Researcher: The target is a caspase family p20 domain-containing protein from Rhipicephalus.

Target sequence, possibly a single domain: MRIFAGRPAPNYPVLPTALEDEEYRMTHPKRGKCVIFNNRFFAPHTKLSERRGTDLDADNLYYRFCGLGFESVIHHNFSRKEMLEELERLGQQNYQDDDCFVCCILTHGDRDVLYATDGKFPVDSVMDPFRGDVCPTLLGKPKLFFIQAACQ

Starting binder: MDSDDEDEEAARYEKELKRLMERIKSADSEEKARLIEEMIEVAMKLAKLRGIVVIFLDAKGGAELSFADGKDRIISSSSAKGDFIEDHLPIK

Modelled complex:
């Protein structure tokens, strides 16, 4: 494009804005879902302590992701069955119109194992329902898993 | 952007995430909330480059960052663009 009233057009980057602005742009009608599993109380047989302060952390995450345009929800004190069933359900949803997916888990655990209120499950159970072979409408879309696990 | 430029950009976000994770360990509730906001912003930028980002924080101040192409916890060989396990399936 020639500019008659000014200097020749400079060679701009792909976008006239900063690269960071491009990275925040939505490429689909919806930002996506943010699911927060917040476990504070644990059944006595687990011998796991109450996670004081976790409700504030969950609220902060909820409001932050809402502010980023996510459809956000907090699930409080889910059992192992409830957590695994909800993760399975989420992996079967249609994300065609979503830009990305976020899952936060605030609980007890370590690198290999996380606790629900009444029992444990593998960390991989969190990510597995959202693999591209299981959830094709998230294929090639950003997926963020934020896991805060307190040691016993 | 070629792969070298993406790797440099991702490395910057990884470094910033690790710095933020360290500060969260000792932050009071107000500072922690602010740091979480910064961490989320950077993590989303990294996820756009790597596809999957897993941030794992423990109560003793340990912090781990895992993603599709880099570290020991999540991947065995998935594409950097958002999938863990394309090698184990019939083609899409």
């Amino acid at each position: 494009m020639r500019i008659f009233a000014g200097r020749p057009a400079p060679n701009y980057p792909v976008l006239p804005t900063a690269l960071e602005d491009e990275e925040y742009r939505m490429t689909h009608p919806k930002r996506g879902k943010c699911v927060i599993f917040n476990n504070r109380f644990f059944a006595p047989h687990t011998k796991l302590s109450e996670r004081r302060g976790t409700d504030l952390d969950a609220d902060n995450l909820y409001y932050r992701f809402c502010g980023l345009g996510f459809e956000s929800v907090i699930h409080h004190n889910f059992s192992r069955k409830e957590m695994l069933e909800e993760l399975e359900r989420l992996g079967q949803q249609n994300y065609q119109d979503d830009d990305c997916f976020v899952c936060c888990i605030l609980t007890h655990g370590d690198r290999d194992v996380l606790y629900a209120t009444d029992g444990k499950f593998p960390v991989d159970s969190v990510m597995d329902p959202f693999r591209g072979d299981v959830c094709p409408t998230l294929l090639g879309k950003p997926k963020l898993f934020f896991i805060q696990a307190a040691c016993q | 952007m070629d792969s070298d430029d993406e790797d440099e950009e991702a490395a910057r976000y990884e470094k910033e995430l690790k710095r933020l994770m360290e500060r969260i360990k000792s932050a009071d509730s107000e500072e922690k909330a602010r740091l979480i906001e910064e961490m989320i912003e950077v993590a989303m930028k990294l996820a756009k480059l790597r596809g999957i980002v897993v941030i794992f924080l423990d109560a003793k101040g340990g912090a781990e960052l895992s993603f599709a192409d880099g570290k020991d916890r999540i991947i065995s060989s998935s594409s950097a663009k958002g999938d863990f396990i394309e090698d184990h399936l019939p083609i899409k």

Modeller: All structures and outcomes here come from computation, not measurement.

Researcher: What does Ile55Asp + Phe56Met in the binder's first strand do?

Modeller: Predicted affinity is much lower. Asp55 keeps the backbone hydrogen bonds to target Phe145 and Ile147 but loses the packing against Leu144. Phe56 lies against target Asp110, Arg111, Ile147 and Ala149, whereas methionine only grazes Ile147, and the binder shifts. A charge among hydrophobic residues and the missing ring may both contribute. The starting design remains the current lead.

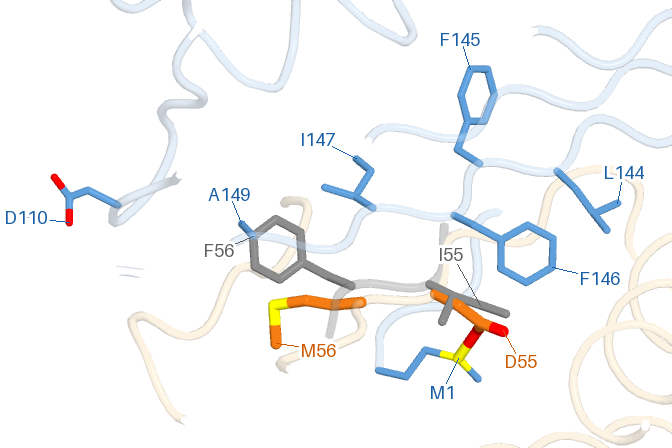
Ile55Asp + Phe56Met near target Leu144, Phe146 and Ile147, with old side chains in gray, new ones in orange and target residues in blue. Throughout, dashed lines are the polar contacts of just the one model drawn; the discussion ignores those that don't recur across predictions.

Researcher: What about Phe84Val, in a binder loop?

Modeller: Predicted affinity is about the same, and the substitution is not kept. Phe84 has no lasting contact with the target, and valine only brushes target Arg111. Although the binder moves, neither side chain seems to contribute much.

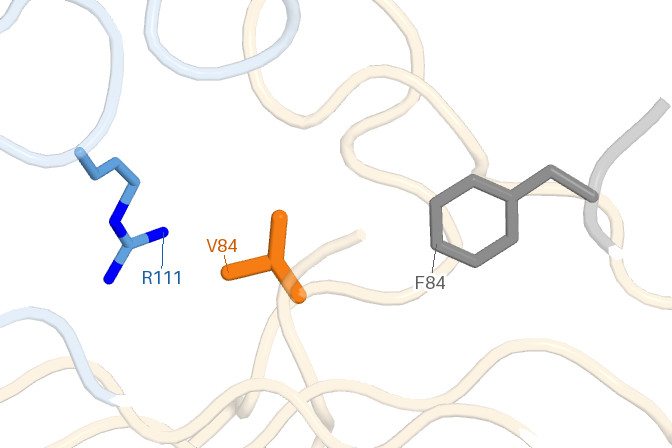
Phe84Val beside target Arg111, with the old binder superimposed on the new pose.

Researcher: The next step is Met39Asp + Leu89Phe.

Modeller: The predicted effect is negative. Position 39, in the binder's second helix, skims target Phe146 before and after, while loop position 89 has no steady partner either way. Binder Lys48 loses its hydrogen bond to the backbone of target Arg25. A carboxylate may be poorly solvated beside Phe146, but neither substitution is tested alone.

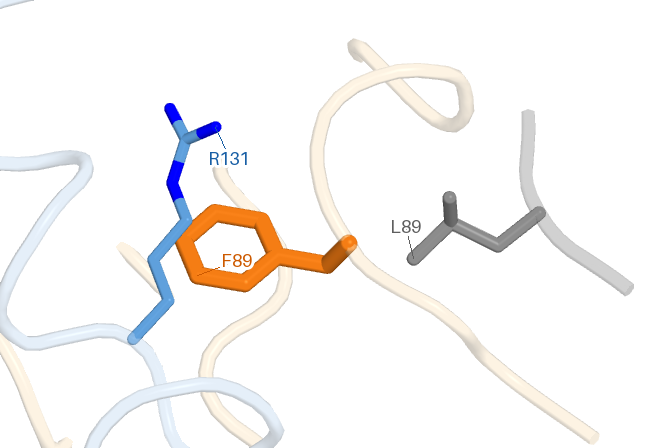
Leu89Phe and target Arg131, with the old binder overlaid on the new pose.

Researcher: How does Ala59Asp fare, just past the first strand?

Modeller: It is predicted to improve binding, and this design becomes the current lead. Like alanine, aspartate rests against target Ala150, but it adds a hydrogen bond to the backbone of Cys151, which plausibly anchors the end of the binder's strand. Elsewhere, binder Val54 reaches target Met127, and binder Glu9 no longer sits near the like charge of target Glu23.

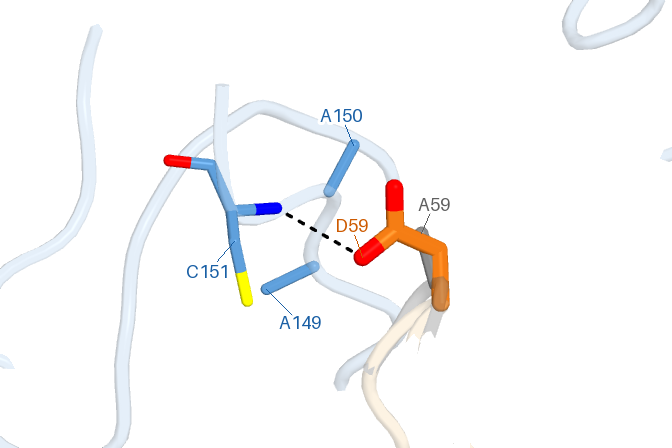
Ala59Asp with target Ala149, Ala150 and Cys151.

Researcher: And Asp59Phe at the same position?

Modeller: The modelled interface deteriorates sharply. The ring lies against target Arg111, giving up both Ala150 and the hydrogen bond to Cys151. The binder shifts, and its Phe56 loses target Asp110. This loop appears to suit a small residue, preferably one that can hydrogen bond, so Asp59 stays.

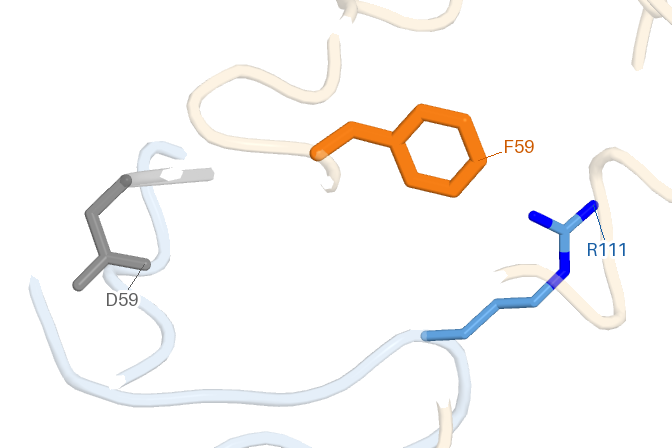
Asp59Phe beside target Arg111, with the old binder superimposed on the new pose.

Researcher: What happens with Met44Trp + Phe56Val?

Modeller: This is expected to be a weaker binder. On the second helix, Met44 nestles among target Phe70, Cys100 and Leu144; the bulkier tryptophan keeps Cys100 but exchanges the others for Tyr24. Val56 retains only target Ile147 from the ring's partners. In the altered pose, binder Phe84 meets target Gly109, Asp110 and Leu114, apparently without making up the loss. Either substitution could be responsible.

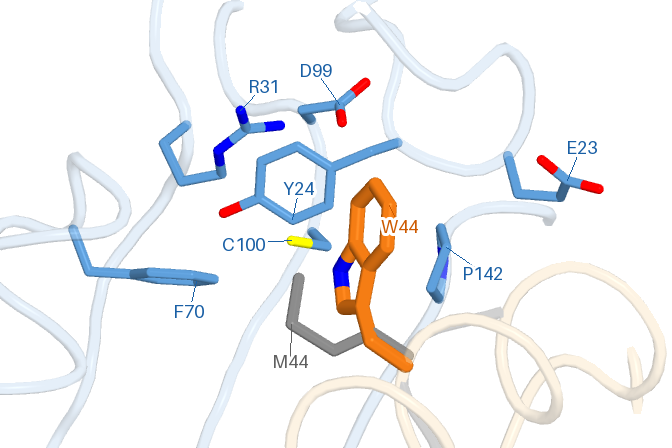
Met44Trp with target Tyr24, Phe70 and Cys100.

Researcher: Next comes Ser26Ala + Asp72Thr.

Modeller: Predicted affinity is lower. Position 26, in the first helix, has no persistent target contact in either form. Loop residue Asp72 leans on target Arg131 and hydrogen bonds to the backbone of Gly132; threonine does neither, and the pose changes. That points to position 72, though only by inference.

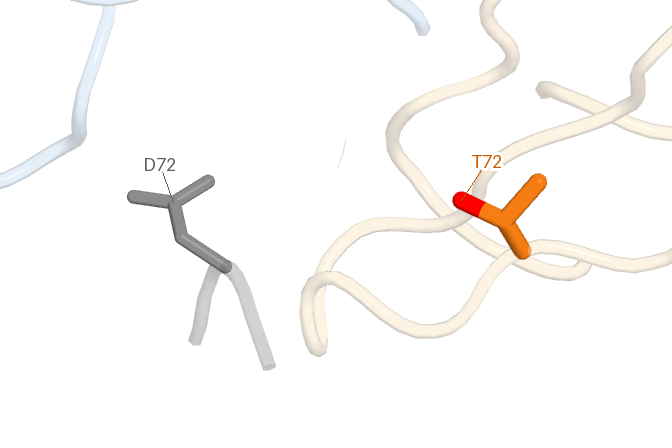
Asp72Thr with the old binder overlaid on the new pose and no target residue near enough to draw.

Researcher: What does Ala43Gly + Ile55Val do?

Modeller: It is predicted to impair binding. Ala43 sits against target Leu144, which glycine hardly reaches. Val55 preserves the backbone pairing with target Phe145 and Ile147 and the contact with Phe146. Both substitutions remove hydrophobic bulk, and glycine may also loosen the second helix, but their effects cannot be separated.

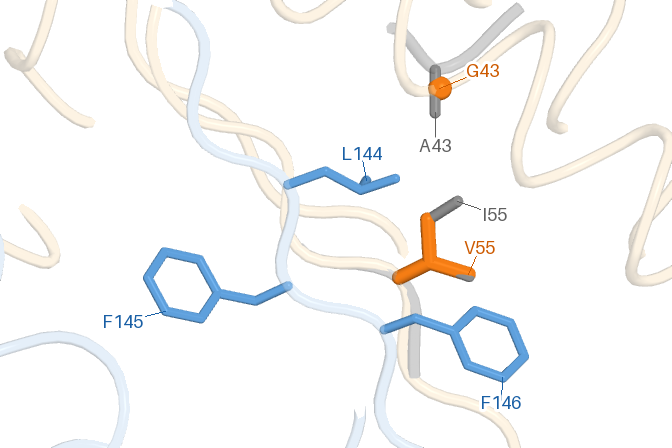
Ala43Gly + Ile55Val with target Leu144, Phe145 and Phe146.

Researcher: And Val53Phe, in the first strand?

Modeller: The predicted effect is strongly negative. Position 53 still pairs with the backbone of target Lys143 and Phe145 and touches Leu144, but the binder is displaced. Its Gly51 and Asp59 lose their hydrogen bonds to target Lys143 and Cys151 respectively, and its Lys48 leaves target Pro142. The ring probably needs more room than this site offers.

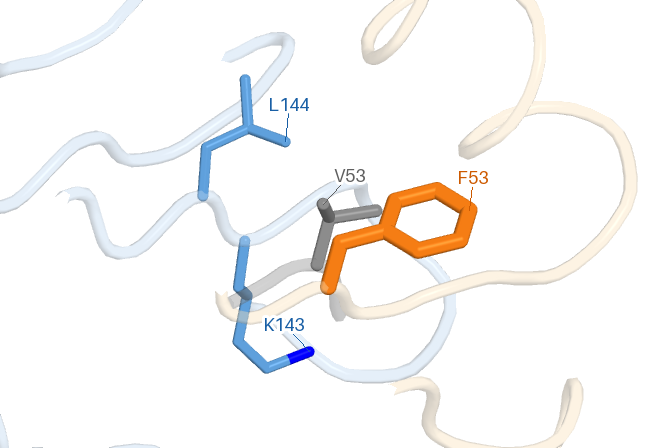
Val53Phe next to target Lys143 and Leu144.

Researcher: How about Ile40Tyr + Asp58Trp?

Modeller: Predicted affinity is essentially unchanged. On the second helix, Ile40 contacts target Phe65, and tyrosine adds Leu68, Phe70, Val102 and Leu144. On the strand, Asp58 only brushes target Ala149 and Cys151, while tryptophan covers Asp110, Arg111 and Ala149. The binder shifts, and its Ser29 gains hydrogen bonds to target Asp57 and Asn60. However, binder Phe56 loses target Asp110 and Ala149, and binder Leu57 loses target Phe146. Gains and losses seem to cancel, and the pair is not kept.

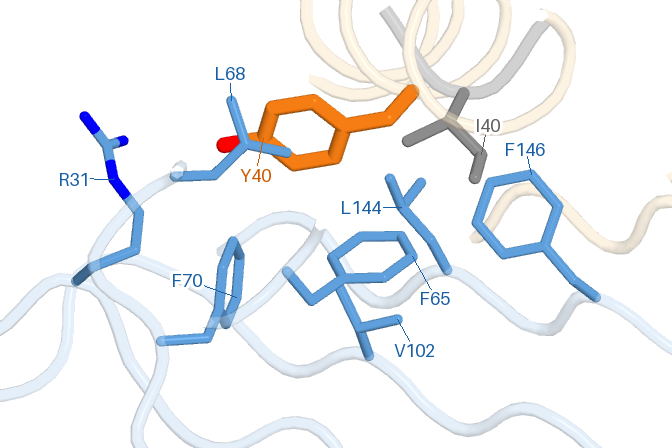
Ile40Tyr among target Phe65, Leu68, Phe70, Val102 and Leu144.

Researcher: The next step is Glu37Leu + Ile52Val.

Modeller: The modelled interface improves, and both substitutions join Asp59 in the current lead. On the second helix, Leu37 gives up a salt bridge to target Arg64 but still lies against it, perhaps suiting the arginine's aliphatic stem. Strand residue Val52 keeps isoleucine's partners, target Lys143 and Phe145. Binder Ile40 gains target Phe146 and binder Glu41 forms a backbone hydrogen bond with target Tyr24, although binder Val54 loses target Met127. The helix may sit more snugly, but neither substitution can take the credit alone.

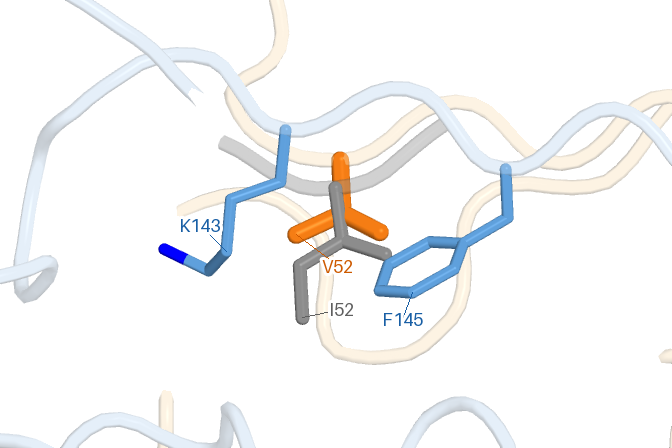
Ile52Val with target Lys143 and Phe145.

Researcher: What does Val54Ile do on that strand?

Modeller: The predicted effect is neutral. Isoleucine keeps valine's contact with target Phe145 and extends to Met127. That extra hydrophobic contact seems to be worth little, and Val54 stays.

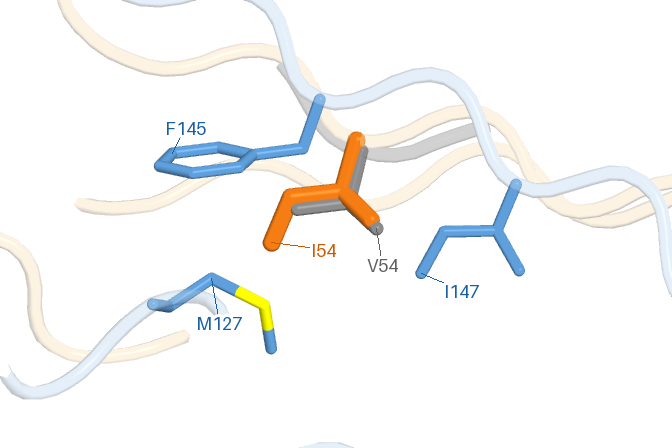
Val54Ile with target Met127, Phe145 and Ile147.

Researcher: And Ala33Met + Ile40Leu, both in the second helix?

Modeller: This is expected to be a stronger binder, and it becomes the current lead. Ala33 scarcely reaches target Asn60, whereas the longer methionine lies along Asp57 and Asn60. Leu40 keeps target Phe65, Leu144 and Phe146 but releases Leu61, which binder Leu37 picks up. Binder Met39 also settles against target Phe146. Fuller packing along the helix is a likely explanation, with each substitution's share unknown.

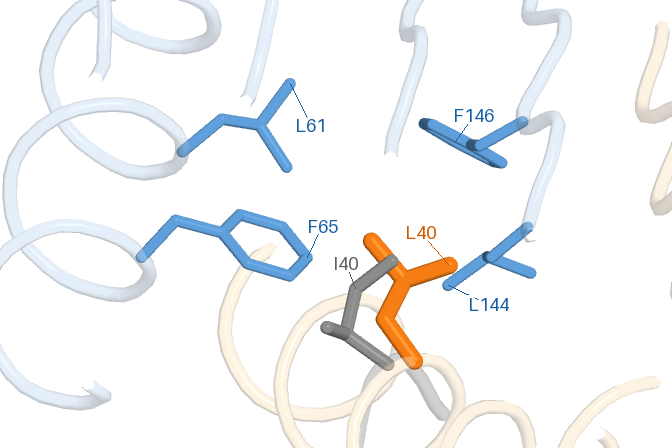
Ile40Leu with target Leu61, Phe65, Leu144 and Phe146.

Researcher: What happens with Val53Gln?

Modeller: Predicted affinity is far lower. Valine's backbone bonds to target Lys143 and Phe145 vanish, along with its packing against Leu144, leaving glutamine resting on Lys143. Binder Val54 now pairs with Lys143 and touches Leu144, suggesting that the strand slips out of register. Together with Val53Phe, this implies that position 53 needs to be both compact and nonpolar.

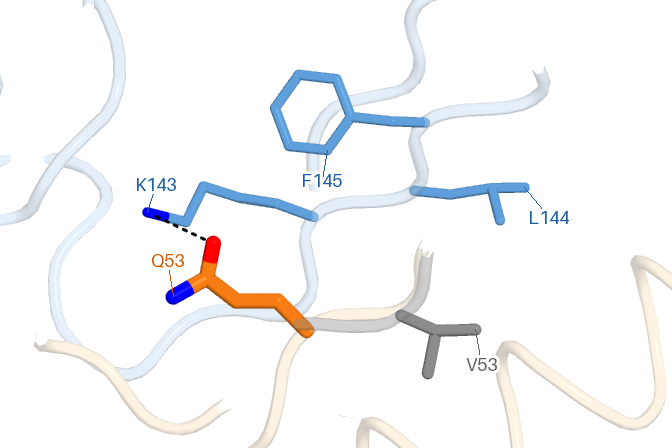
Val53Gln with target Lys143, Leu144 and Phe145.

Researcher: How does Val54Ile + Lys92Glu fare?

Modeller: The modelled interface is about as good as before, and neither substitution is kept. Ile54 again adds target Met127 to Phe145, while the binder's terminal residue 92 finds no stable partner with either charge. Elsewhere, binder Met44 gains target Val102, while binder Glu41 loses its bond to target Tyr24.

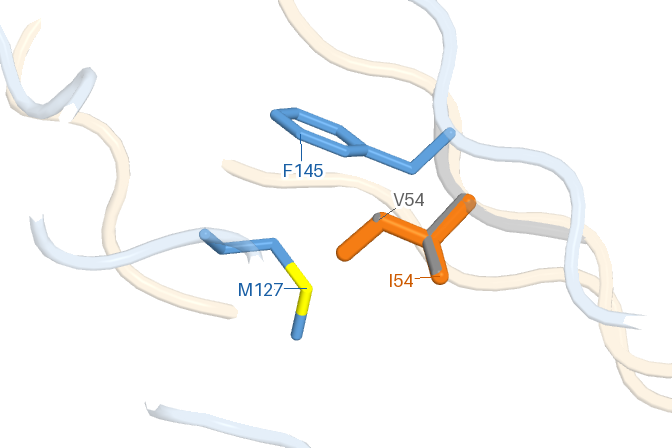
Val54Ile beside target Met127 and Phe145.

Researcher: What about Leu57Thr + Ala68His?

Modeller: The pair is predicted to impair binding. Binder Thr57 maintains the backbone bonds to target Ile147 and Ala149 but loses leucine's packing against Phe146. Position 68, in the binder's second strand, has no steady target contact either way. The binder shifts, and its Glu64 no longer rests against target Arg111.

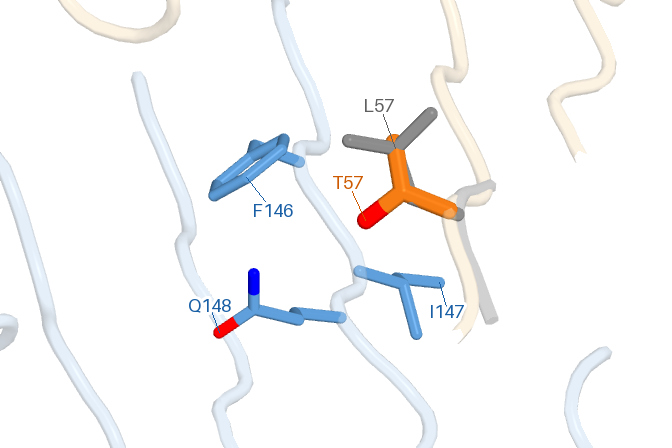
Leu57Thr with target Phe146, Ile147 and Gln148.

Researcher: And Leu57Thr by itself?

Modeller: The predicted effect is again negative, so this substitution is harmful even without Ala68His. The backbone pairing survives, but the packing against target Phe146 disappears, as does that between binder Glu64 and target Arg111. Threonine is probably too short and polar to cover the aromatic ring, and Leu57 stays.

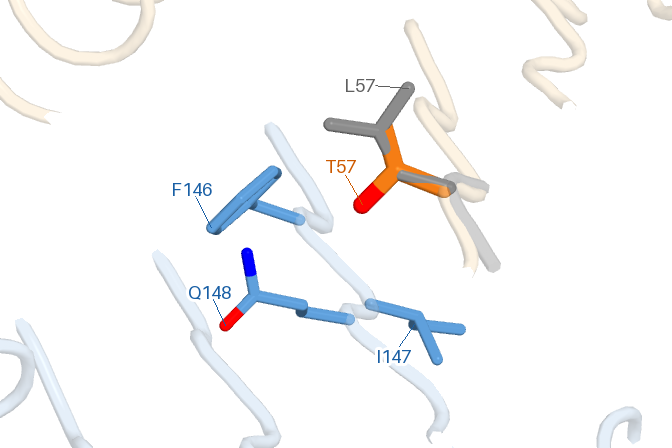
Leu57Thr alone, near target Phe146, Ile147 and Gln148.

Researcher: Which design is best overall?

Modeller: The one carrying Ala33Met + Glu37Leu + Ile40Leu + Ile52Val + Ala59Asp. It is expected to be a much stronger binder than the starting design, and its interface is predicted with confidence.

Final binder: MDSDDEDEEAARYEKELKRLMERIKSADSEEKMRLILEMLEVAMKLAKLRGVVVIFLDDKGGAELSFADGKDRIISSSSAKGDFIEDHLPIK

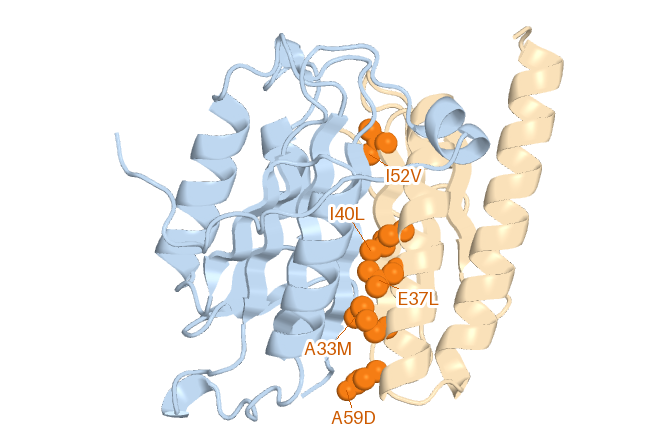
The whole final complex, with the target in pale blue, the binder in pale orange and side chains that differ from the start as orange spheres.

Researcher: What does this target want from a binder?

Modeller: The predictions favor a binder segment, Gly51 to Leu57, that pairs backbone to backbone with the target strand from Lys143 to Ala149. Its side chains matter too: compact, nonpolar Val53 against target Leu144, and hydrophobic Leu57 against target Phe146. Ile55 and aromatic Phe56 also look worth keeping, though that evidence comes from paired substitutions. Just beyond the strand, Asp59 is favored, probably for its hydrogen bond to target Cys151.

They also favor a largely nonpolar helix face, with binder Met33, Leu37, Met39, Leu40, Ala43 and Met44 covering the target from Asn60 and Leu61 across Phe65 to Leu144 and Phe146.

The predictions argue against phenylalanine or glutamine at binder position 53, phenylalanine at 59 and threonine at 57. Less certainly, they disfavor aspartate at 39 or 55, glycine at 43, tryptophan at 44 and the loss of Asp72. Extra contact alone, as with Ile54, need not raise predicted affinity.